# Designing a nanobody against a bacterial peptidyl-prolyl cis-trans isomerase

The target is a bacterial peptidyl-prolyl cis-trans isomerase.

Target sequence: MPREVADDDYIQLSDGLKYYDFEIGTGDPVKNGDLVTVHYHGWLTDNTLFDSSHLRNSPFSFQIGNGRVIEGWELGILGMRSGGQRQLAIPPDLAYGNRGQGRIPPNATPIFEVTLLSID

Starting nanobody, numbered sequentially along the chain: QVQLQESGGGLVQSGGSLRLSCAASRNILILSFVGWYRQAPGNQRELVASISADGYTVYVDSVKGRFTISRDIAENTVYLQMNSLNPEDTAVYYCKGEKITPRSPEDYWGKGTQVTVSS

Structure prediction before any mutation:
Amino acid sequence: MPREVADDDYIQLSDGLKYYDFEIGTGDPVKNGDLVTVHYHGWLTDNTLFDSSHLRNSPFSFQIGNGRVIEGWELGILGMRSGGQRQLAIPPDLAYGNRGQGRIPPNATPIFEVTLLSID
Amino acid sequence: QVQLQESGGGLVQSGGSLRLSCAASRNILILSFVGWYRQAPGNQRELVASISADGYTVYVDSVKGRFTISRDIAENTVYLQMNSLNPEDTAVYYCKGEKITPRSPEDYWGKGTQVTVSS
Repeated sequence: MPREVADDDYIQLSDGLKYYDFEIGTGDPVKNGDLVTVHYHGWLTDNTLFDSSHLRNSPFSFQIGNGRVIEGWELGILGMRSGGQRQLAIPPDLAYGNRGQGRIPPNATPIFEVTLLSID
Repeated sequence: QVQLQESGGGLVQSGGSLRLSCAASRNILILSFVGWYRQAPGNQRELVASISADGYTVYVDSVKGRFTISRDIAENTVYLQMNSLNPEDTAVYYCKGEKITPRSPEDYWGKGTQVTVSS
């Protein structure tokens, strides 16, 4: 289940996107265009774990800003530093939208915990 | 692309048991949910049981206590153990995989396997 974060502790970004840093990390911050490698967990608000790179023992790499991930990740991972650990609370417009799909309900607000492993 | 193949269906007498298998072509941990759905003639396809990536299970009320969903991660296979079967369990049973990642969600369906429970 996701680590507990009080609503007042979140940093508010645009369009309802919120984050909280458990660890800041070191080195240069993630910028648009960077190739990043992360580990993560993703939960629904009912604490259902719907995705985890940790369970697969397989880090996930992607380039920031090229539309390869949901917009909440594009915006929410900016500024992280290597070794950083961040929780993202992502509104549906920046995640999986209003329609739902199978076990993902309409207007889902996923919670991700992301550890930045490297910036390449 | 994930391919799902069901097996284990057949004809069984009321009160009997069957075990369905759903073999996945890739590591099942890339699937957020793997579930069994069933469709009887004239009805919509409905959820029977589902297992999440971390092993959390959900069942429809009509099968609780009789059916058990489980998995073997090493074999990339999800099972549905069906006990105390009755004729109302007669349906085509489908395996569904849901891949929900930081990218777009994707659904994968098997071809289905017939389960027929005689009185």

Every structure and outcome here reflects a computed view of the interface, and none comes from an experiment.

## CDR2 and CDR3 at the interface

Q: Binder A53, in CDR2, only grazes target L49 and L55. What is the expected binding outcome of A53I?

A: Probably much improved binding, and this variant becomes the current lead. I53 rests against target L49, F50, D51 and L55, although binder F33 loses contact with target F50 and binder E98 with target G102. The larger hydrophobic side chain likely fills space that alanine leaves empty.

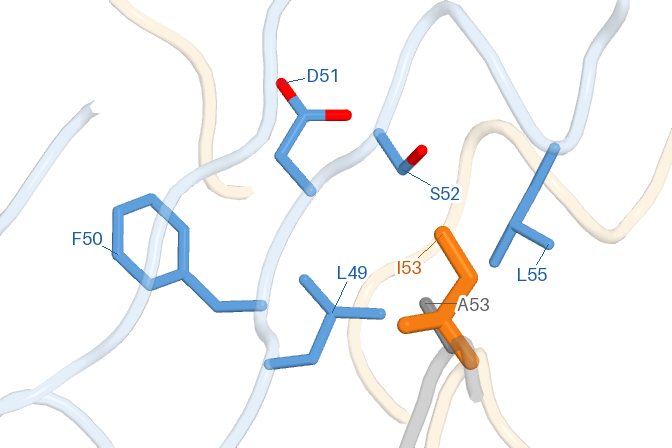
A53I beside target L49, F50, D51, S52 and L55, with the old side chain in gray, the new one in orange and target residues in blue. Only one of the repeated predictions is pictured each time, with dashes for its possible hydrogen bonds; only those that persist from model to model count as bonds in the text.

Q: Binder I100, in CDR3, sits against target F50, Y96 and I104. Is I100V predicted to help or hurt?

A: Neither, so the current lead keeps I100. Valine reaches the same residues, and the contacts of binder F33 with target F50 and binder E98 with target G102 return. Either branched hydrophobic side chain seems to suit this nonpolar patch.

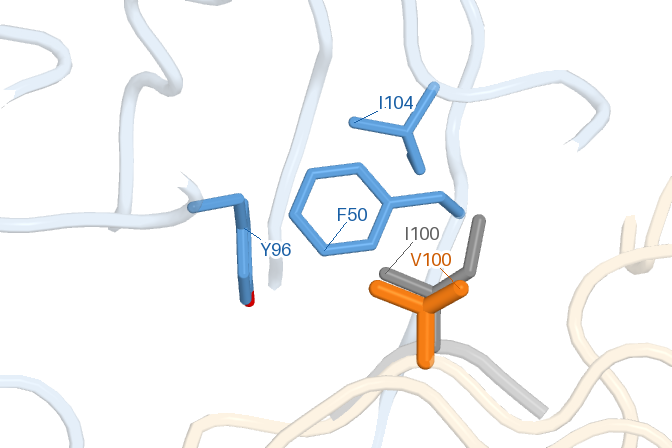
I100V with target F50, Y96 and I104.

Q: Binder I53 lies against target L49, F50, D51 and L55. What is the computed verdict on I53W: a help, a hindrance or neither?

A: A major hindrance, and I53 stays. The variant cannot be placed reliably on the target, so its contacts are unknown. With isoleucine ahead of both alanine and tryptophan, this site probably has room for a medium side chain but not a bulky double ring.

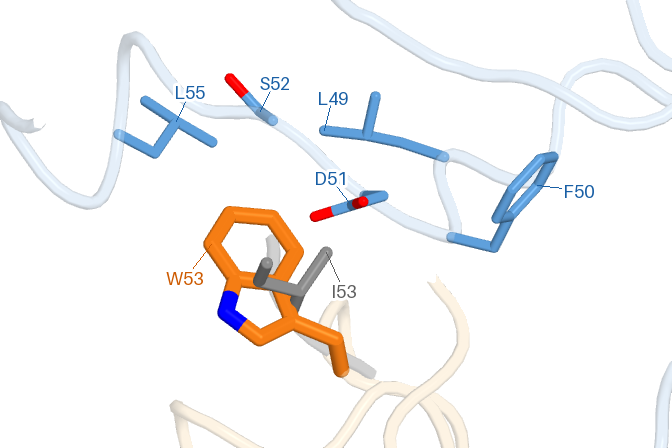
I53W with target L49, F50, D51, S52 and L55.

Q: Binder R103, in CDR3, lies close to another positive charge, target R68. Does R103L weaken or strengthen the modelled grip?

A: It weakens it, and the arginine is kept. L103 makes contact with target F60 and R68, and the pairing of like charges is gone. Both changes look favorable, so the contacts do not explain the result.

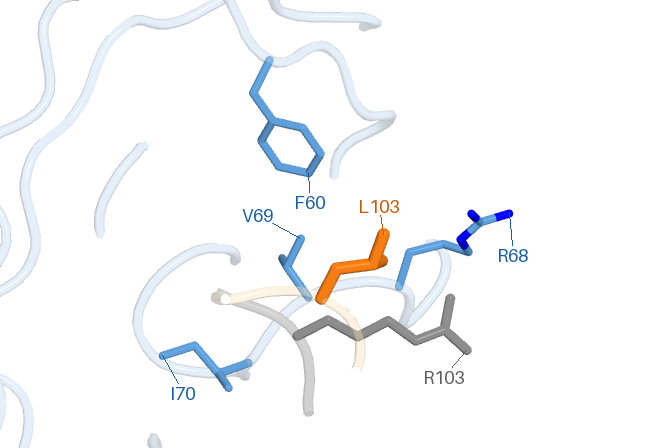
Binder mutation R103L with target F60, R68, V69 and I70.

## CDR1 and the surface facing target R103

Q: Binder L29, in CDR1, leans on target L55 and R56. Does the L29G variant gain or lose predicted affinity compared with the current lead?

A: Neither; predicted affinity is about the same, and the mutation is not carried forward. G29 has no lasting target contact, and binder I53 loses target D51. Meanwhile, binder F33, V58 and E98 pick up target F50, R103 and G102, respectively. The leucine may contribute little, or these gains may offset its loss.

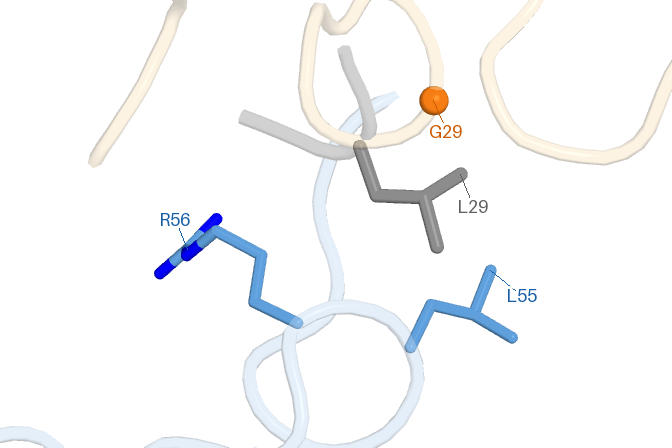
L29G with target L55 and R56.

Q: Binder F33, in CDR1, rests on target T48 and R103. What is the expected binding outcome of F33D?

A: Probably greatly diminished binding, so F33 stays. No dependable arrangement of the complex emerges. Aspartate might seem a natural partner for the target's arginine, but it likely cannot replace the broad surface of the ring, and its charge would be costly to bury.

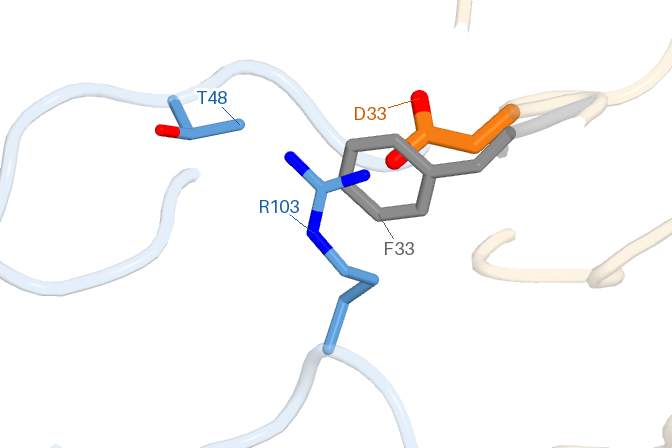
F33D laid onto the earlier design's pose, with target T48 and R103.

Q: Binder S50, in CDR2, forms a hydrogen bond with target R103. Is S50I predicted to help or hurt?

A: Neither, and the current lead is unchanged. I50 presses against target R103 in place of the hydrogen bond, and binder E98 gains contact with target G102. Arginine has both a polar tip and a hydrocarbon stem, so one kind of contact may substitute for the other.

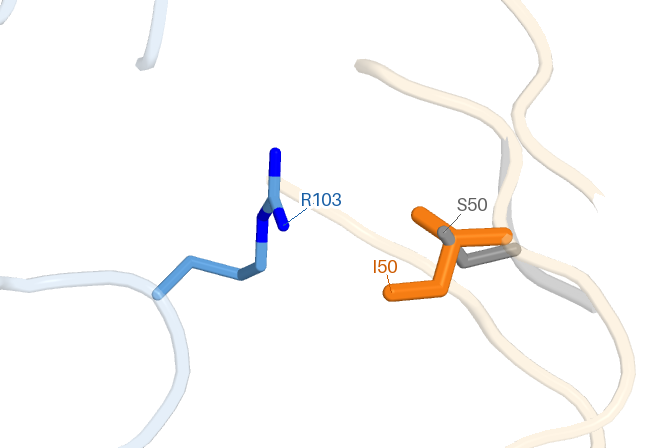
S50I with target R103.

Q: Binder E98, in CDR3, lies against target R103 and hydrogen-bonds to its backbone. What is the computed verdict on E98R: a help, a hindrance or neither?

A: A severe hindrance, and E98 is retained. The prediction does not settle on a bound position. Glutamate can accept a hydrogen bond from a backbone NH, which the arginine side chain cannot do, and a positive charge near target R103 may add repulsion.

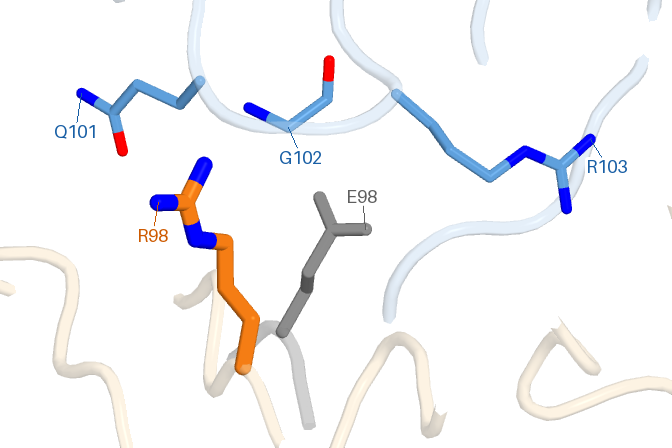
E98R with target Q101, G102 and R103.

Q: Binder S32, in CDR1, touches target F50 and hydrogen-bonds to its backbone. Does S32N weaken or strengthen the modelled grip?

A: It weakens it sharply, so S32 stays. The variant's placement is too uncertain to assign contacts. Asparagine can also form hydrogen bonds, but it is probably too large to sit as close to the target backbone as serine does.

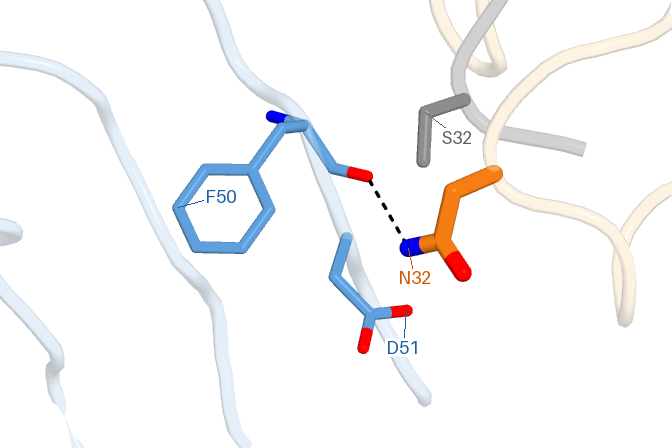
S32N with target F50 and D51.

## CDR3 and the edge of CDR2

Q: Binder E98 reaches target R103 and bonds to its backbone. Does the E98S variant gain or lose predicted affinity compared with the current lead?

A: It loses a great deal of predicted affinity and is set aside. S98 makes no consistent contact with the target, and binder I53 loses target D51. Serine is likely too short to span the gap. Since it adds no positive charge, repulsion cannot be the whole explanation at this position.

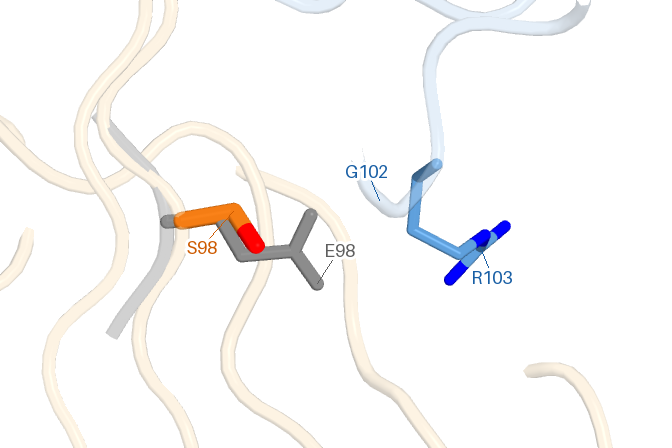
E98S with target G102 and R103.

Q: Threonine is another polar option for binder E98, the residue bonded to the backbone of target R103. What is the expected binding outcome of E98T?

A: Probably much diminished binding, and E98 again remains. Like serine, T98 fails to keep hold of any target residue. A short side chain with a hydroxyl apparently cannot stand in for a carboxylate on a longer arm.

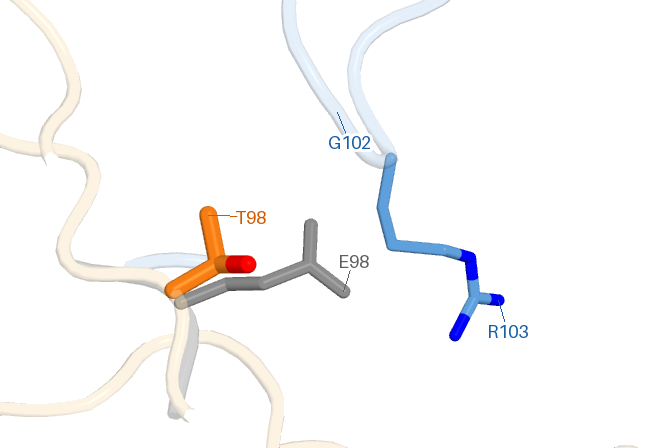
E98T with target G102 and R103.

Q: Binder I100 nestles among target F50, Y96 and I104. Is I100K predicted to help or hurt?

A: It is predicted to hurt badly, and the current lead stands. There is no trustworthy model of this complex. Valine is tolerated here and lysine is not, which suggests that the hydrophobic patch cannot accommodate a long, charged side chain.

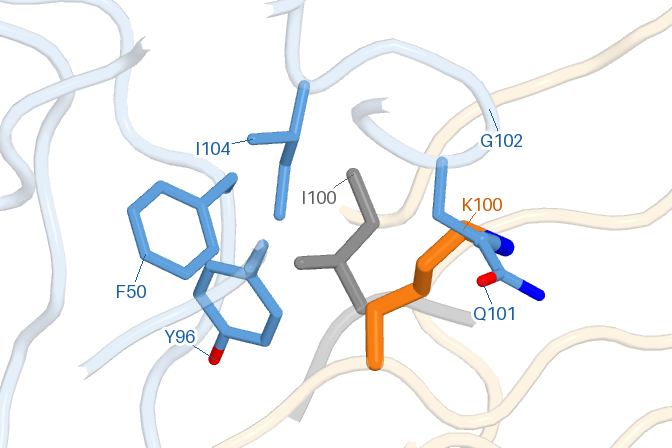
I100K with target F50, Y96, Q101, G102 and I104.

Q: Binder T57, in CDR2, has no persistent contact with the target. What is the computed verdict on T57A: a help, a hindrance or neither?

A: Neither, really, and T57 is kept. A57 does not engage the target either, so the swap probably leaves the interface undisturbed.

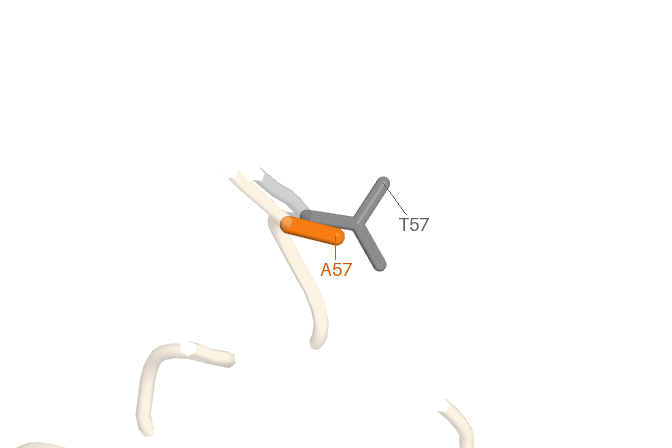
T57A, with no target residue near enough to be drawn.

## Around target Y96 and F50

Q: Binder P105, in CDR3, sits against target Y96, Q101 and I104. Does P105N weaken or strengthen the modelled grip?

A: It strengthens it greatly, making A53I+P105N the current lead. N105 still touches target Y96 and now hydrogen-bonds to that residue's backbone and to target R99. Elsewhere, binder E98 forms a salt bridge with target R99, binder F33 reaches target I104, and binder S50 settles against target R103. Asparagine offers hydrogen-bonding groups that proline lacks, and these may help position target R99 for the salt bridge.

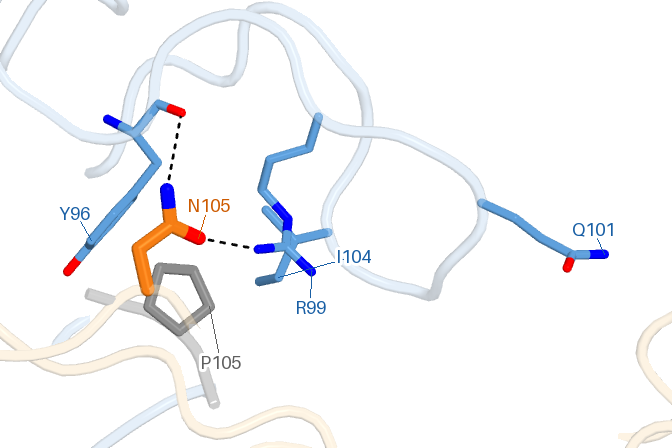
P105N with target Y96, R99, Q101 and I104.

Q: Binder I100 now touches target R99 as well as F50, Y96 and I104. Does the I100V variant gain or lose predicted affinity compared with this new lead?

A: It gains predicted affinity, and A53I+I100V+P105N becomes the current lead. V100 keeps target F50, Y96 and I104 but no longer touches R99. The smaller side chain may give that arginine more room beside binder E98 and N105. That would explain why the same mutation makes little difference without P105N.

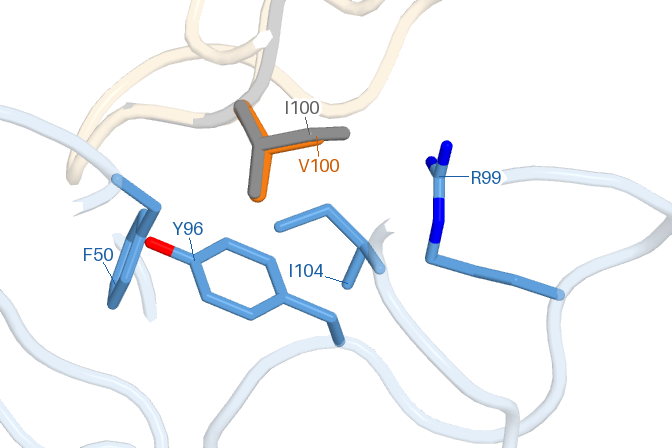
I100V with target F50, Y96, R99 and I104.

Q: Binder S32 still lies against target F50 and bonds to its backbone. What is the expected binding outcome of S32Y?

A: Probably far weaker binding, so serine stays. No convincing bound arrangement is found. Tyrosine keeps a hydroxyl but carries it at the end of a large ring. Together with S32N, this points to a tight limit on size.

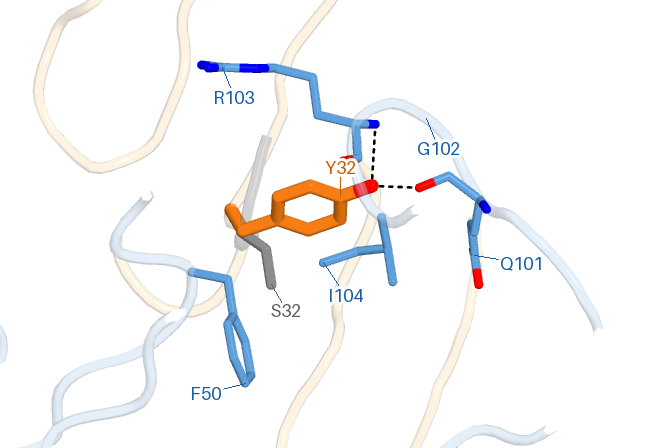
S32Y with target F50, Q101, G102, R103 and I104.

Q: Binder E98 now forms a salt bridge with target R99, touches target G102 and R103, and hydrogen-bonds to the target backbone at R103 and I104. Is E98I predicted to help or hurt?

A: It is predicted to hurt a great deal and is not adopted. I98 touches target Q101 and G102 but makes none of the polar bonds. Binder L29 gains contact with target L55, and the backbone of binder E106 bonds to target Q101. However, binder Y37 and R45 lose target Q101, and binder S50 no longer presses against target R103. All the replacements tried suggest that position 98 needs glutamate's combination of reach, charge and hydrogen-bond acceptors.

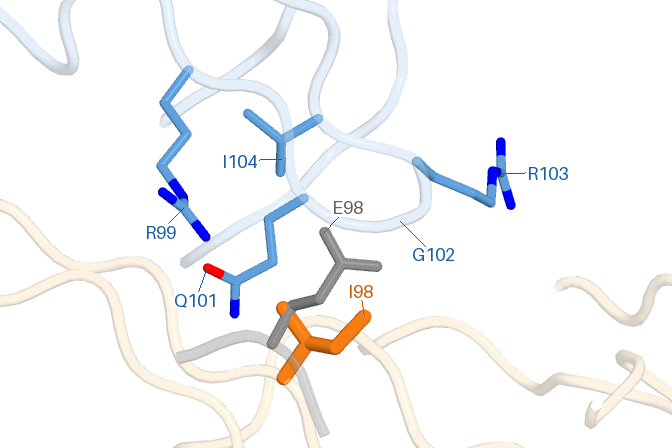
E98I with target R99, Q101, G102, R103 and I104.

Q: Binder F33 now contacts target T48, R103 and I104. What is the computed verdict on F33Y: a help, a hindrance or neither?

A: A large hindrance, and F33 remains. Y33 keeps target T48 and R103 but loses I104. Binder I30 and N105 gain contacts with target R56 and Q101, respectively, while binder Y37 and R45 let go of target Q101 and binder S50 stops resting on target R103. The added hydroxyl may crowd the site and shift its neighbors. As with F33D, a polar group seems unwelcome here.

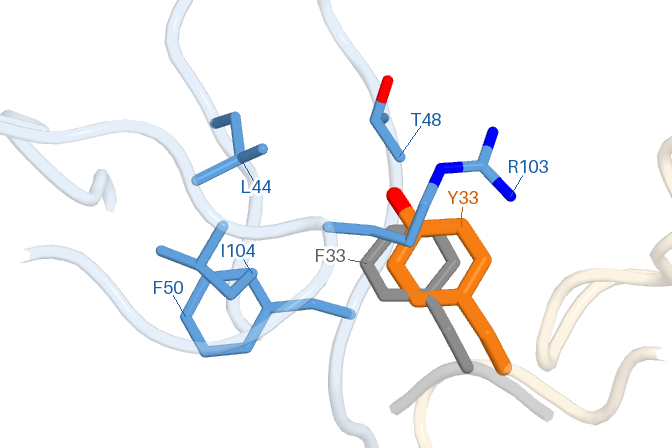
F33Y with target L44, T48, F50, R103 and I104.

Q: Binder T101, in CDR3, touches target D51, and its backbone hydrogen-bonds to target Y96. Does T101Q weaken or strengthen the modelled grip?

A: It weakens it greatly, so T101 is kept. The glutamine still touches target D51, but the bond to target Y96 disappears. Also lost are the bonds from the backbones of binder L29 and R45 to target R56 and Q101, respectively, and the contact of binder Y37 with target Q101. Compact, branched threonine may hold CDR3 in a shape that seats the whole nanobody.

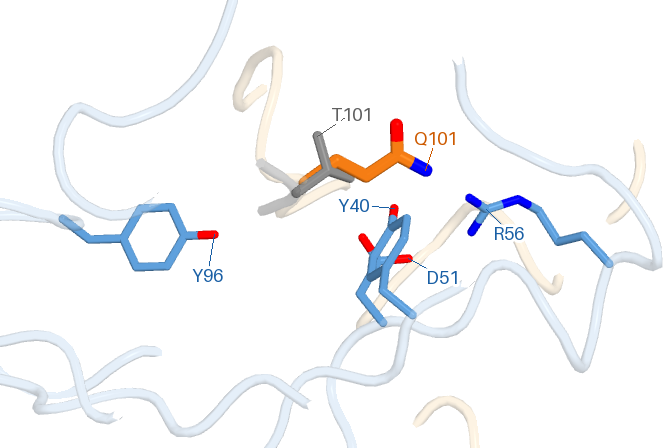
Binder mutation T101Q with target Y40, D51, R56 and Y96.

## The whole interface

The best design overall is A53I+I100V+P105N. It is predicted to bind far better than the starting nanobody, and its interface is modelled with confidence.

Final sequence: QVQLQESGGGLVQSGGSLRLSCAASRNILILSFVGWYRQAPGNQRELVASISIDGYTVYVDSVKGRFTISRDIAENTVYLQMNSLNPEDTAVYYCKGEKVTPRSNEDYWGKGTQVTVSS

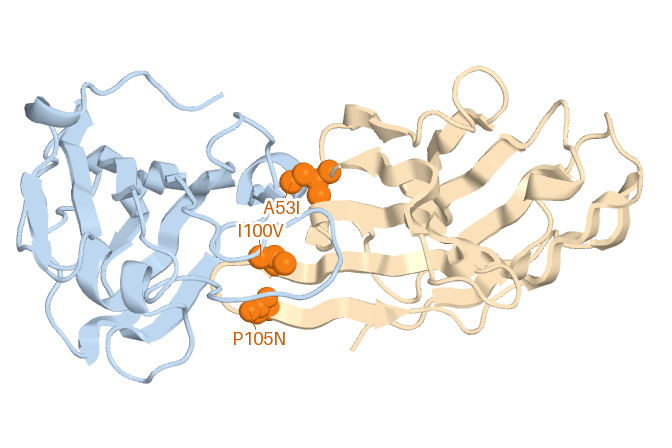
The final complex, with the target in pale blue, the binder in pale orange and side chains that differ from the start as orange spheres.

The predictions favor hydrophobic side chains of closely fitted size around target F50. Binder position 53 does best with isoleucine against target L49, F50 and L55. Position 100 takes isoleucine or valine against target F50, Y96 and I104, with valine ahead once N105 is present. Position 33 favors phenylalanine against target T48, R103 and I104.

Along the target loop from Y96 to I104, they favor specific polar partners: glutamate at binder position 98 and asparagine at 105, each engaging both target R99 and the loop's backbone. They also favor keeping the small binder S32 beside the backbone of target F50, along with binder T101 and R103. Binder P102 sits among target Y40, W73 and F112 and bonds to the backbone of target I70, although no variant tests its importance. Binder positions 29, 50 and 57 tolerate the one replacement tried at each.

The changes to avoid in the binder, according to the predictions, are enlarging S32, putting tryptophan at 53, adding polarity at 33 or positive charge at 100, lengthening T101 to glutamine, trading R103 for leucine, and giving up the glutamate at 98.